# Fitting an antibody Fv to a Rhodospirillaceae N-acetyltransferase

This site poses a problem of mixed chemistry. Its strands present greasy and aromatic side chains, while the adjoining loops are rich in asparagine, aspartate and threonine. A binder must cover the former without burying the latter's polar groups unpartnered. The target is an N-acetyltransferase from a Rhodospirillaceae bacterium, or possibly one domain of it.

Target sequence: MDDTTIRVINDDTVVIANDNTTIGYATFEKASGTLSYIFVNPAFRRRGYGARLLAASEKEAKKPLKPAEPISPLGRKFFSIIAKV

Starting Fv: VH: DVQLQESGPSLVKPSQTLSLTCSVTGDSITNWMWSWIRKFPGNRLEYMGFVNPNGRTYYNPSLKSRISITRDTSKNQYYLDLNSVTTEDTATYYCANFFDPYWGQGTLVTVSA VL: DIVLTQSPATLSVTPGNSVSLSCRASQSVSSNLHWYQQKSHESPRLLIKYANIRLSGIPSRFSGSGSGTDFTLSINSVETEDFGMYFCQQVKTSSRTFGGGTKLEIK

The predicted pose of the binder on its target:
């Protein structure tokens, strides 16, 4: 059974954690419709946590979210991977 | 093994700026949110604010005109500046990881003439 | 802003007895409530996150319950090392407010 829980904190932050550690989090801006930041602990990557963070952020924002103006190739690659899920 | 260490002056005069450094080892500060908290002599804790990875900050409204939290990712450090201090700013100041239970040991700053 | 009211302010207990510490929020924080212990000259120690999740390494005599506005930290069979200050913290909003604390003391 998956012991992870998804929670909304700070009114603008979605957290996925188990009992002992934060697996990942995302921050969003509802007014602009943007996902400002997303991070998944490297030990937990490629297990769908990024997609779960985005989905939960969109649910809380009640709208689709776009990436904040990306600067790095890594940020662009990450959103490309999530979009294919 | 993430470790946080506060450093800075232990005594600051009224009207001056209190400036503290948090040095982080064992993980990069780039990907996480980082906090400052203080404890007053009467055992009251106050959450002062945090900085997130894109450099955006939250400041406690009671401090918002006086507080600044910044980072230097190349040094793996983040900072607290509190302007125009009074004796009521005497407290033990802690830096902390936002999500996990990693706190610095705290540094007492006394504001006194 | 969300005010957390902790009661009692001081709780005297004989080791071996059980106690409950209260934290009441001025508006719902769902389960976004943490409990900390702080002993003299130490940093706060996170005991319980998100109302009822005990961190690894925290003794099983500590447990948290509640949601919304009414939260309880329970300590079954208090031990001498448990004396000190206990704080709740809400993390629903960015202000991440602490309660005023409960001092747990002997007798």
């Amino acid at each position: 059974m998956d012991d992870t829980t998804i929670r909304v904190i700070n009114d603008d932050t979605v957290v996925i954690a188990n009992d002992n550690t934060t697996i990942g989090y995302a921050t969003f801006e509802k007014a602009s419709g943007t996902l400002s930041y997303i991070f998944v602990n490297p030990a937990f990557r490629r297990r769908g946590y990024g997609a779960r963070l985005l989905a939960a952020s969109e649910k809380e924002a009640k709208k689709p979210l776009k990436p904040a103006e990306p600067i790095s190739p890594l940020g662009r690659k990450f959103f490309s991977i999530i979009a294919k899920v | 093994d993430v470790q946080l260490q506060e450093s800075g002056p232990s005594l600051v005069k009224p009207s001056q700026t209190l400036s503290l450094t948090c040095s982080v080892t064992g993980d990069s500060i780039t990907n996480w949110m980082w906090s400052w908290i203080r404890k007053f002599p009467g055992n009251r804790l106050e959450y002062m604010g945090f900085v997130n990875p894109n450099g955006r900050t939250y400041y406690n409204p009671s401090l918002k005109s006086r507080i600044s939290i910044t980072r230097d990712t190349s040094k793996n450090q983040y900072y607290l500046d509190l302007n125009s201090v009074t004796t009521e700013d005497t407290a033990t100041y802690y830096c902390a990881n936002f999500f996990d239970p990693y706190w610095g040991q705290g540094t007492l700053v006394t504001v006194s003439a | 802003d969300i005010v957390l009211t902790q009661s009692p302010a001081t709780l005297s207990v004989t080791p071996g007895n059980s106690v409950s510490l209260s934290c009441r929020a001025s508006q719902s924080v769902s389960s976004n409530l943490h409990w900390y212990q702080q002993k003299s000259h130490e940093s706060p120690r996170l005991l319980i996150k998100y109302a009822n999740i005990r961190l690894s390494g925290i003794p099983s005599r500590f447990s948290g319950s509640g949601s919304g506005t009414d939260f309880t930290l329970s300590i079954n069979s208090v031990e001498t090392e448990d004396f000190g200050m206990y704080f709740c913290q809400q993390v629903k909003t960015s202000s991440r407010t602490f309660g005023g604390g409960t001092k747990l003391e002997i007798k």

HC and LC mark the binder's heavy and light chains, and numbering runs sequentially along each chain. All structures and binding outcomes here come from computation, with nothing measured. Each variant is built on and compared with the working design, the best so far.

## LC p.Asn32Gly/p.Ser94Gly

What follows from removing side chains in CDR-L1 and CDR-L3?

Prediction: The pair is expected to hurt. LC Asn32 normally hydrogen-bonds to the backbone of target Val8, and LC Ser94 rests against target Asn10. With glycines, no reliable binding arrangement emerges. Lost contacts or looser loops could be responsible.

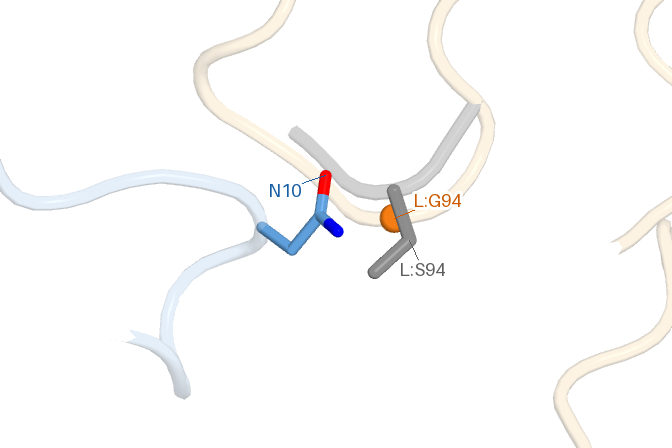
LC p.Ser94Gly beside target Asn10, with the old side chain gray, the new residue orange and target residues blue. Each close-up shows one of several predicted models, with close polar atoms joined by dashes; the text follows the consensus of the predictions, so the two can differ.

## HC p.Phe99Lys

Can lysine stand in for this CDR-H3 phenylalanine?

Prediction: The replacement is predicted to be harmful. HC Phe99 lies against target Val15, Thr22 and Tyr25, whereas the lysine variant cannot be placed with confidence. This largely nonpolar patch probably suits a flat ring better than a flexible, charged chain.

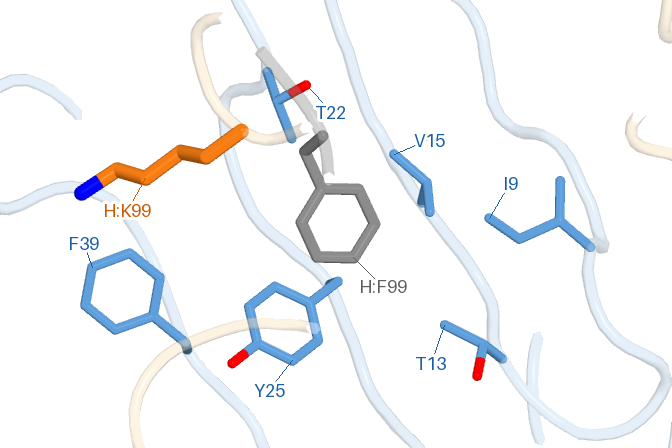
HC p.Phe99Lys among target Ile9, Thr13, Val15, Thr22, Tyr25 and Phe39.

## HC p.Phe99Leu, LC p.Ile53Tyr

What about leucine there, with tyrosine in CDR-L2?

Prediction: This variant comes out behind, and its pose is uncertain. Leucine keeps HC 99 hydrophobic but lacks the ring's broad face. Tyrosine adds bulk where LC Ile53 meets target Asp19, so either replacement could be at fault.

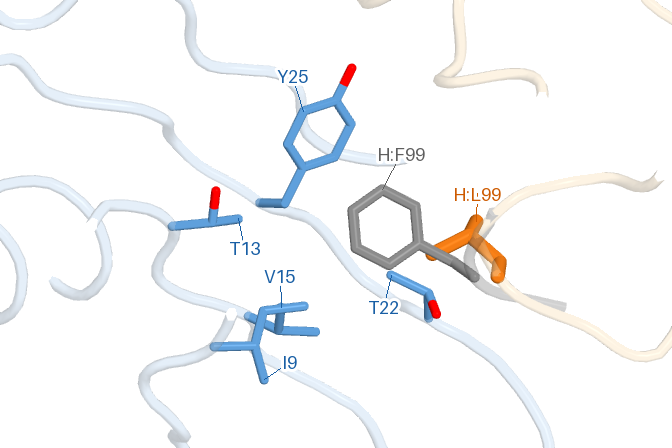
HC p.Phe99Leu, overlaid on the earlier design's pose, near target Val15, Thr22 and Tyr25.

## HC p.Asp100Glu, LC p.Arg54Asp

How do a longer CDR-H3 acid and a CDR-L2 charge reversal fare?

Prediction: They are predicted to be harmless but no improvement, so neither is kept. HC Glu100 retains aspartate's hydrogen bond to the backbone of target Thr22 but loses that to its side chain. LC Asp54 grazes target Asp19, where arginine had no steady contact. New bonds from HC Thr30 to target Tyr37 and HC Arg56 to target Ser36 may compensate.

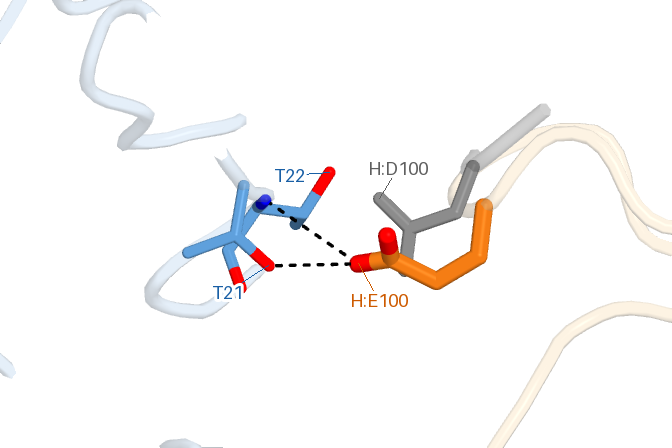
HC p.Asp100Glu beside target Thr21 and Thr22.

## HC p.Trp32Tyr/p.Asn54His

What happens with tyrosine in CDR-H1 and histidine in CDR-H2?

Prediction: The combination is expected to hurt, and no dependable pose is found. HC Trp32 spans target Thr22, Tyr25 and Phe39, which a smaller ring may cover less well. HC Asn54 only brushes target Ser36, though histidine could still contribute to the loss.

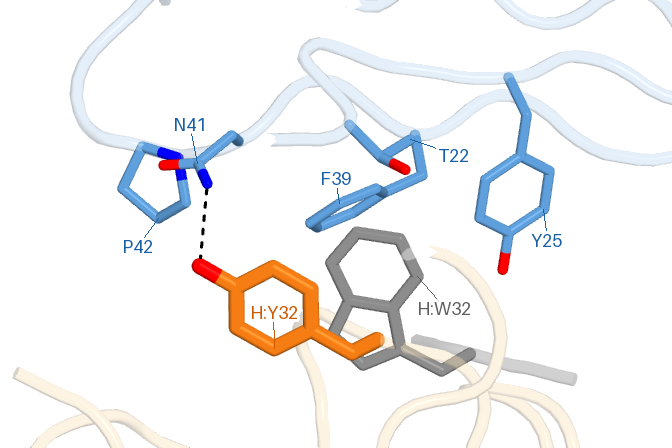
HC p.Trp32Tyr near target Thr22, Tyr25 and Phe39.

## LC p.Tyr50Arg/p.Ser94Gly

Does arginine suit CDR-L2 when CDR-L3 takes a glycine?

Prediction: Together they are predicted to be damaging, leaving the binder's placement unresolved. LC Tyr50 lies against target Arg7, so arginine would bring like charges together. Glycine also removes the LC Ser94 side chain beside target Asn10, which clouds the attribution.

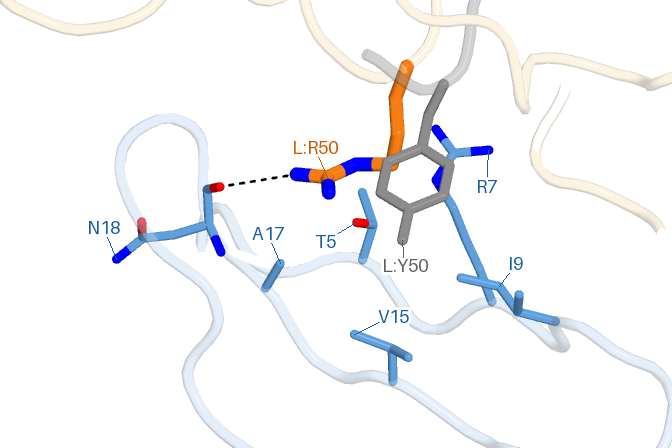
LC p.Tyr50Arg near target Arg7, Ile9 and Val15.

## LC p.Tyr50Asp/p.Thr93Ser

And the opposite charge, with serine in CDR-L3?

Prediction: This pair also falls behind, without a trustworthy pose. LC Thr93 has only glancing contact with target Asn10 and Asp11, making LC 50 the likelier cause. Since neither charge succeeds there, target Arg7 may prefer a ring to lie against.

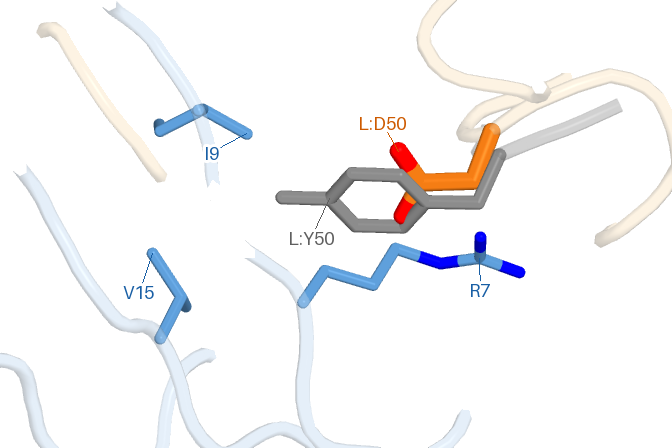
LC p.Tyr50Asp near target Arg7, Ile9 and Val15.

## HC p.Asn54Leu, LC p.Val91Leu

What do leucines in CDR-H2 and CDR-L3 do?

Prediction: They are predicted to be helpful, and both enter the working design. HC 54 trades its faint contact with target Ser36 for packing against target Tyr37. LC Leu91 reaches target Ile9 while preserving valine's backbone hydrogen bond with target Asn10, and HC Phe99 adds target Thr13. Better coverage of nonpolar surface plausibly explains the gain, though the leucines' shares cannot be separated.

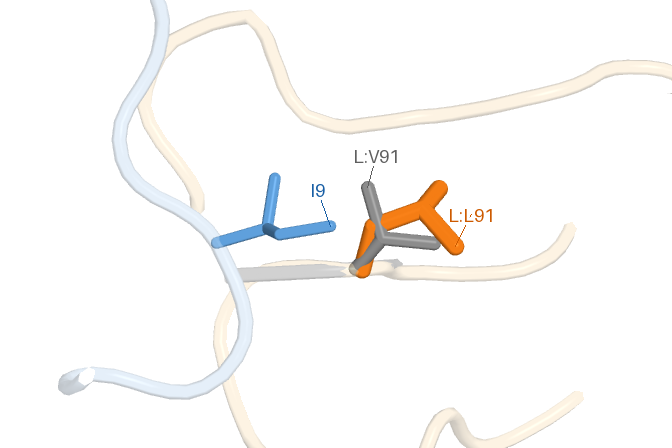
LC p.Val91Leu beside target Ile9.

## HC p.Pro53Ala, LC p.Ile53Val

What comes of trimming CDR-H2 and CDR-L2?

Prediction: The variant comes out ahead and becomes the working design. HC Ala53 still meets target Tyr37, and LC Val53 still meets target Asp19. HC Asp100 gains close contact with target Thr21 and Thr22, suggesting that the smaller residues let the Fv settle more snugly.

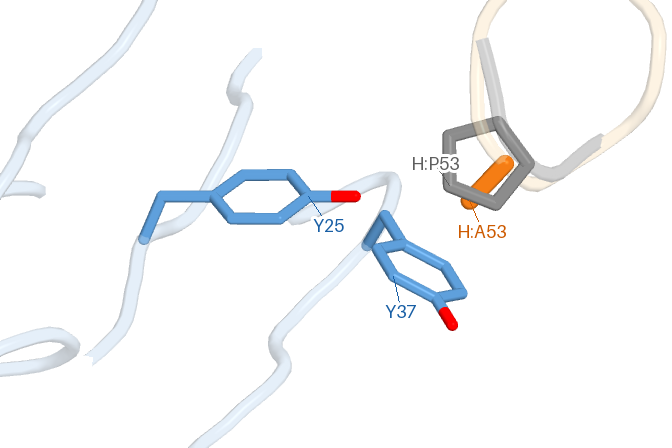
HC p.Pro53Ala near target Tyr25 and Tyr37.

## HC p.Thr30Ser

Does one methyl group in CDR-H1 matter?

Prediction: Removing it is expected to help, and serine is carried forward. HC 30 gives up a backbone hydrogen bond to target Tyr37 and now only skims it, while HC Asn31 picks up a bond to that tyrosine. The loop may shift slightly, but this exchange does not clearly explain the gain.

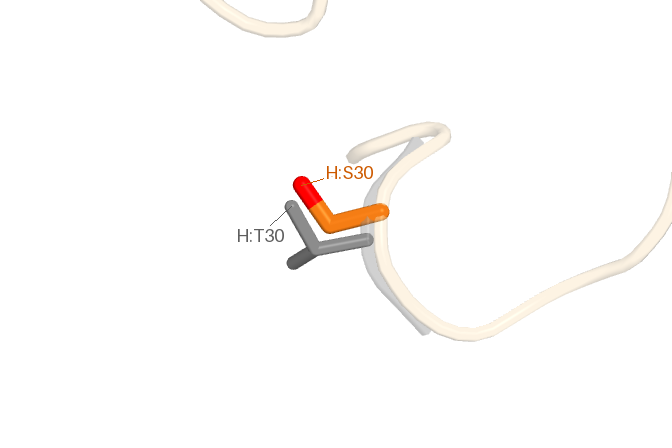
HC p.Thr30Ser, with no target residue close enough to be drawn.

## HC p.Phe98Met, LC p.Asn32His

How does methionine in CDR-H3 fare alongside histidine in CDR-L1?

Prediction: The pair is predicted to be severely damaging. HC Phe98 contacts target Ile9 and Asn10, whereas methionine scarcely reaches Asn10. LC His32 keeps the bond to the backbone of target Val8 and lies against target Arg7 and Ile9. The lost phenyl ring is the more visible suspect, but histidine is not cleared.

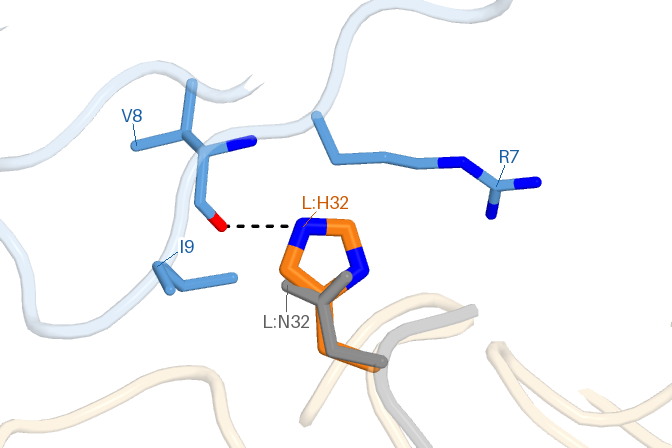
LC p.Asn32His beside target Arg7, Val8 and Ile9.

## HC p.Asp100Leu, LC p.Ser94Leu

Can leucine replace a polar residue in each CDR3?

Prediction: This is expected to hurt badly, and no credible pose remains. HC Asp100 hydrogen-bonds to target Thr21 and Thr22. Glutamate could keep part of that bonding, but a leucine side chain can keep none. LC Ser94 is only lightly in touch with target Asn10, yet bulk there may cost something too.

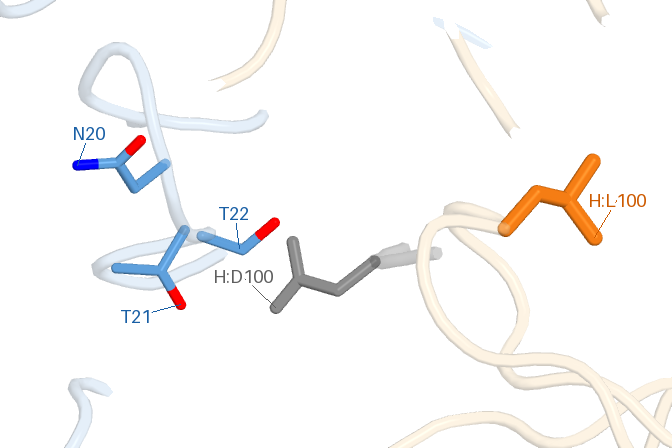
HC p.Asp100Leu, overlaid on the earlier design's pose, near target Asn20, Thr21 and Thr22.

## LC p.Arg96Phe

Does phenylalanine suit this CDR-L3 position?

Prediction: It comes out far behind, with no well-defined placement on the target. LC Arg96 hydrogen-bonds to target Asn10, and a rigid, nonpolar ring may crowd that amide or shield it from water.

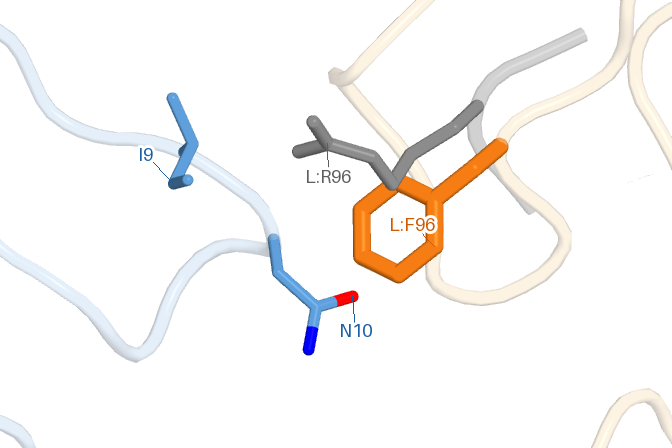
LC p.Arg96Phe near target Ile9 and Asn10.

## HC p.Phe99Val, LC p.Leu91Tyr

What if CDR-H3 loses a ring and CDR-L3 gains one?

Prediction: The exchange is predicted to be very harmful, and the pose becomes unreliable. Valine is probably too short to span target Val15, Thr22 and Tyr25, consistent with the other losses at HC 99. Tyrosine may also overfill the space LC Leu91 occupies beside target Ile9.

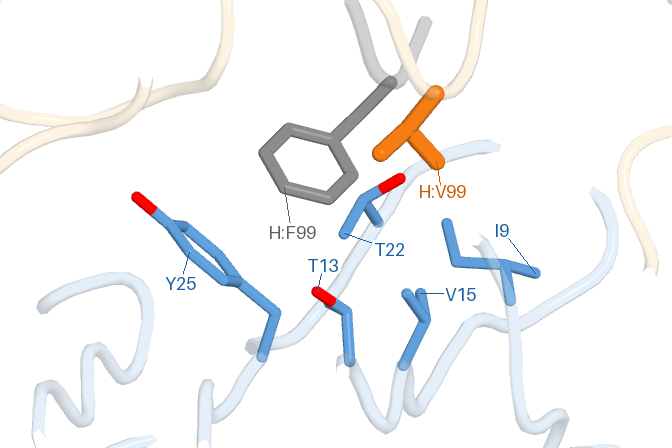
HC p.Phe99Val near target Val15, Thr22 and Tyr25.

## LC p.Arg96Gln

What does glutamine do in place of this arginine?

Prediction: It is predicted to be advantageous and joins the working design. The hydrogen bond to target Asn10 fades to a slight touch, and LC Lys92 loses a salt bridge with target Asp11. However, HC Phe50 now meets Asn10, LC Thr93 meets Asp11, and the LC Ser94 backbone bonds to Asp11. Arginine's bond is thus dispensable. Unlike phenylalanine, a modest polar side chain may let this target loop nestle in.

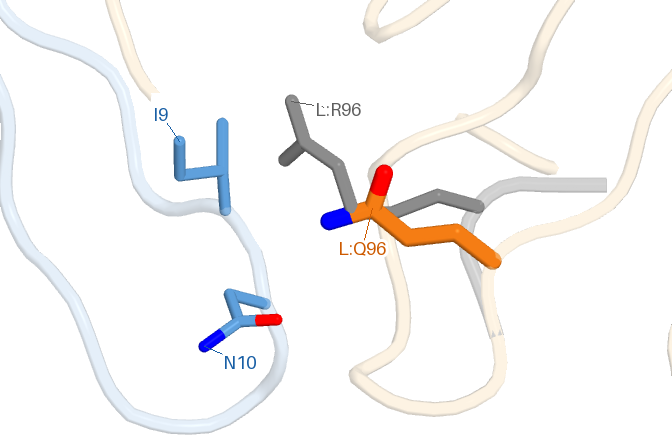
LC p.Arg96Gln near target Ile9 and Asn10.

## LC p.Leu91Val/p.Ser94Leu

What results from restoring valine and adding leucine within CDR-L3?

Prediction: The variant lands far behind. LC Val91 keeps the backbone bond with target Asn10 but no longer reaches target Ile9. LC Leu94 keeps its backbone bond to target Asp11 but lacks serine's hydroxyl bond. HC Met33 and Phe50 also lose target Tyr25 and Asn10, respectively. HC Phe99 gains Ile9, apparently too little to compensate.

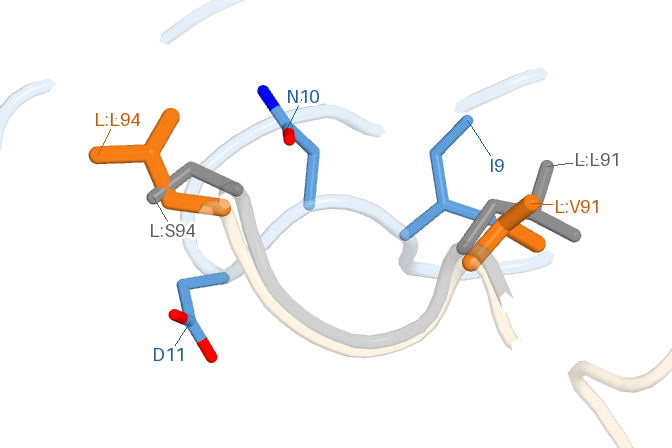
LC p.Leu91Val/p.Ser94Leu near target Ile9, Asn10 and Asp11.

## HC p.Phe98Tyr

What is the effect of adding a hydroxyl to this CDR-H3 ring?

Prediction: It is expected to hurt. HC Tyr98 stays against target Asn10 and adds a hydrogen bond, while LC Lys92 regains its salt bridge and HC Phe99 reaches target Ile9. But HC Phe50 loses target Asn10, HC Asp100 its bond to target Thr21, and LC Thr93 its packing with target Asp11. The hydroxyl seems to disturb the surrounding fit.

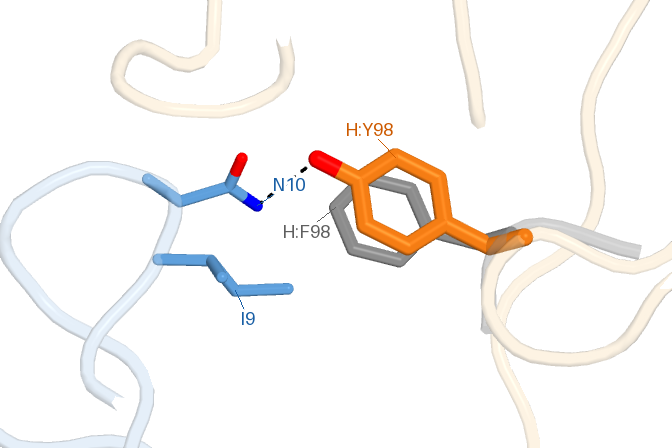
HC p.Phe98Tyr beside target Ile9 and Asn10.

## HC p.Phe50Tyr, LC p.Val53Thr

How do hydroxyls in CDR-H2 and CDR-L2 fare?

Prediction: They are predicted to be tolerated, with no clear gain, and are not kept. HC Tyr50 retains the ring's contact with target Asn10, and both it and LC Gln96 now hydrogen-bond there. LC Thr53 meets target Asp19 as valine does. The new bonds may merely repay the cost of displacing water.

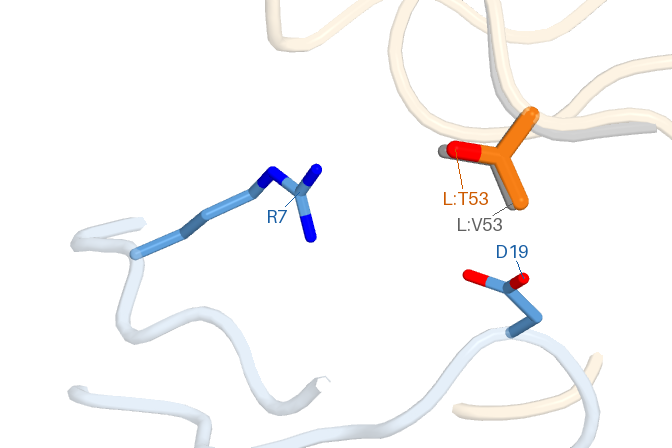
LC p.Val53Thr near target Arg7 and Asp19.

## What this target wants from a binder

The best design carries HC p.Thr30Ser/p.Pro53Ala/p.Asn54Leu and LC p.Ile53Val/p.Val91Leu/p.Arg96Gln. It comes out far ahead of the start in the prediction, with a confidently modelled interface.

Final Fv: VH: DVQLQESGPSLVKPSQTLSLTCSVTGDSISNWMWSWIRKFPGNRLEYMGFVNALGRTYYNPSLKSRISITRDTSKNQYYLDLNSVTTEDTATYYCANFFDPYWGQGTLVTVSA VL: DIVLTQSPATLSVTPGNSVSLSCRASQSVSSNLHWYQQKSHESPRLLIKYANVRLSGIPSRFSGSGSGTDFTLSINSVETEDFGMYFCQQLKTSSQTFGGGTKLEIK

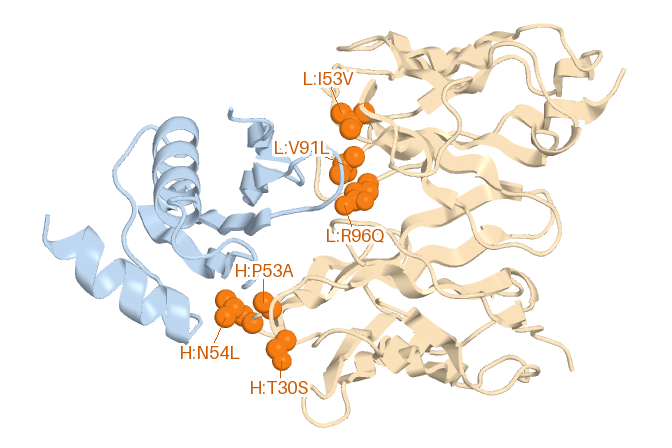
The whole final complex, with the target pale blue, the binder pale orange and side chains that differ from the start as orange spheres.

The predictions favor aromatic cover for the strands: HC Trp32 and Phe99 around target Tyr25, and LC Tyr50 against target Arg7. They favor leucines at HC 54 and LC 91, reaching target Tyr37 and Ile9, with compact residues at HC 30, HC 53 and LC 53. Many of these preferences rest on paired replacements.

At the loops, they favor an acid at HC 100 for target Thr21 and Thr22. Target Asn10 and Asp11 are best accommodated by backbone bonds from LC 91 and 92, serine at LC 94, glutamine at LC 96, and phenylalanine at HC 98, with either phenylalanine or tyrosine at HC 50.

They argue against removing the central rings, putting charge at HC 99 or LC 50, and placing bulky nonpolar groups at HC 100, LC 94 or LC 96. Extra hydrogen bonds to target Asn10 bring no predicted benefit in themselves, and the fit of the surrounding residues appears to matter more.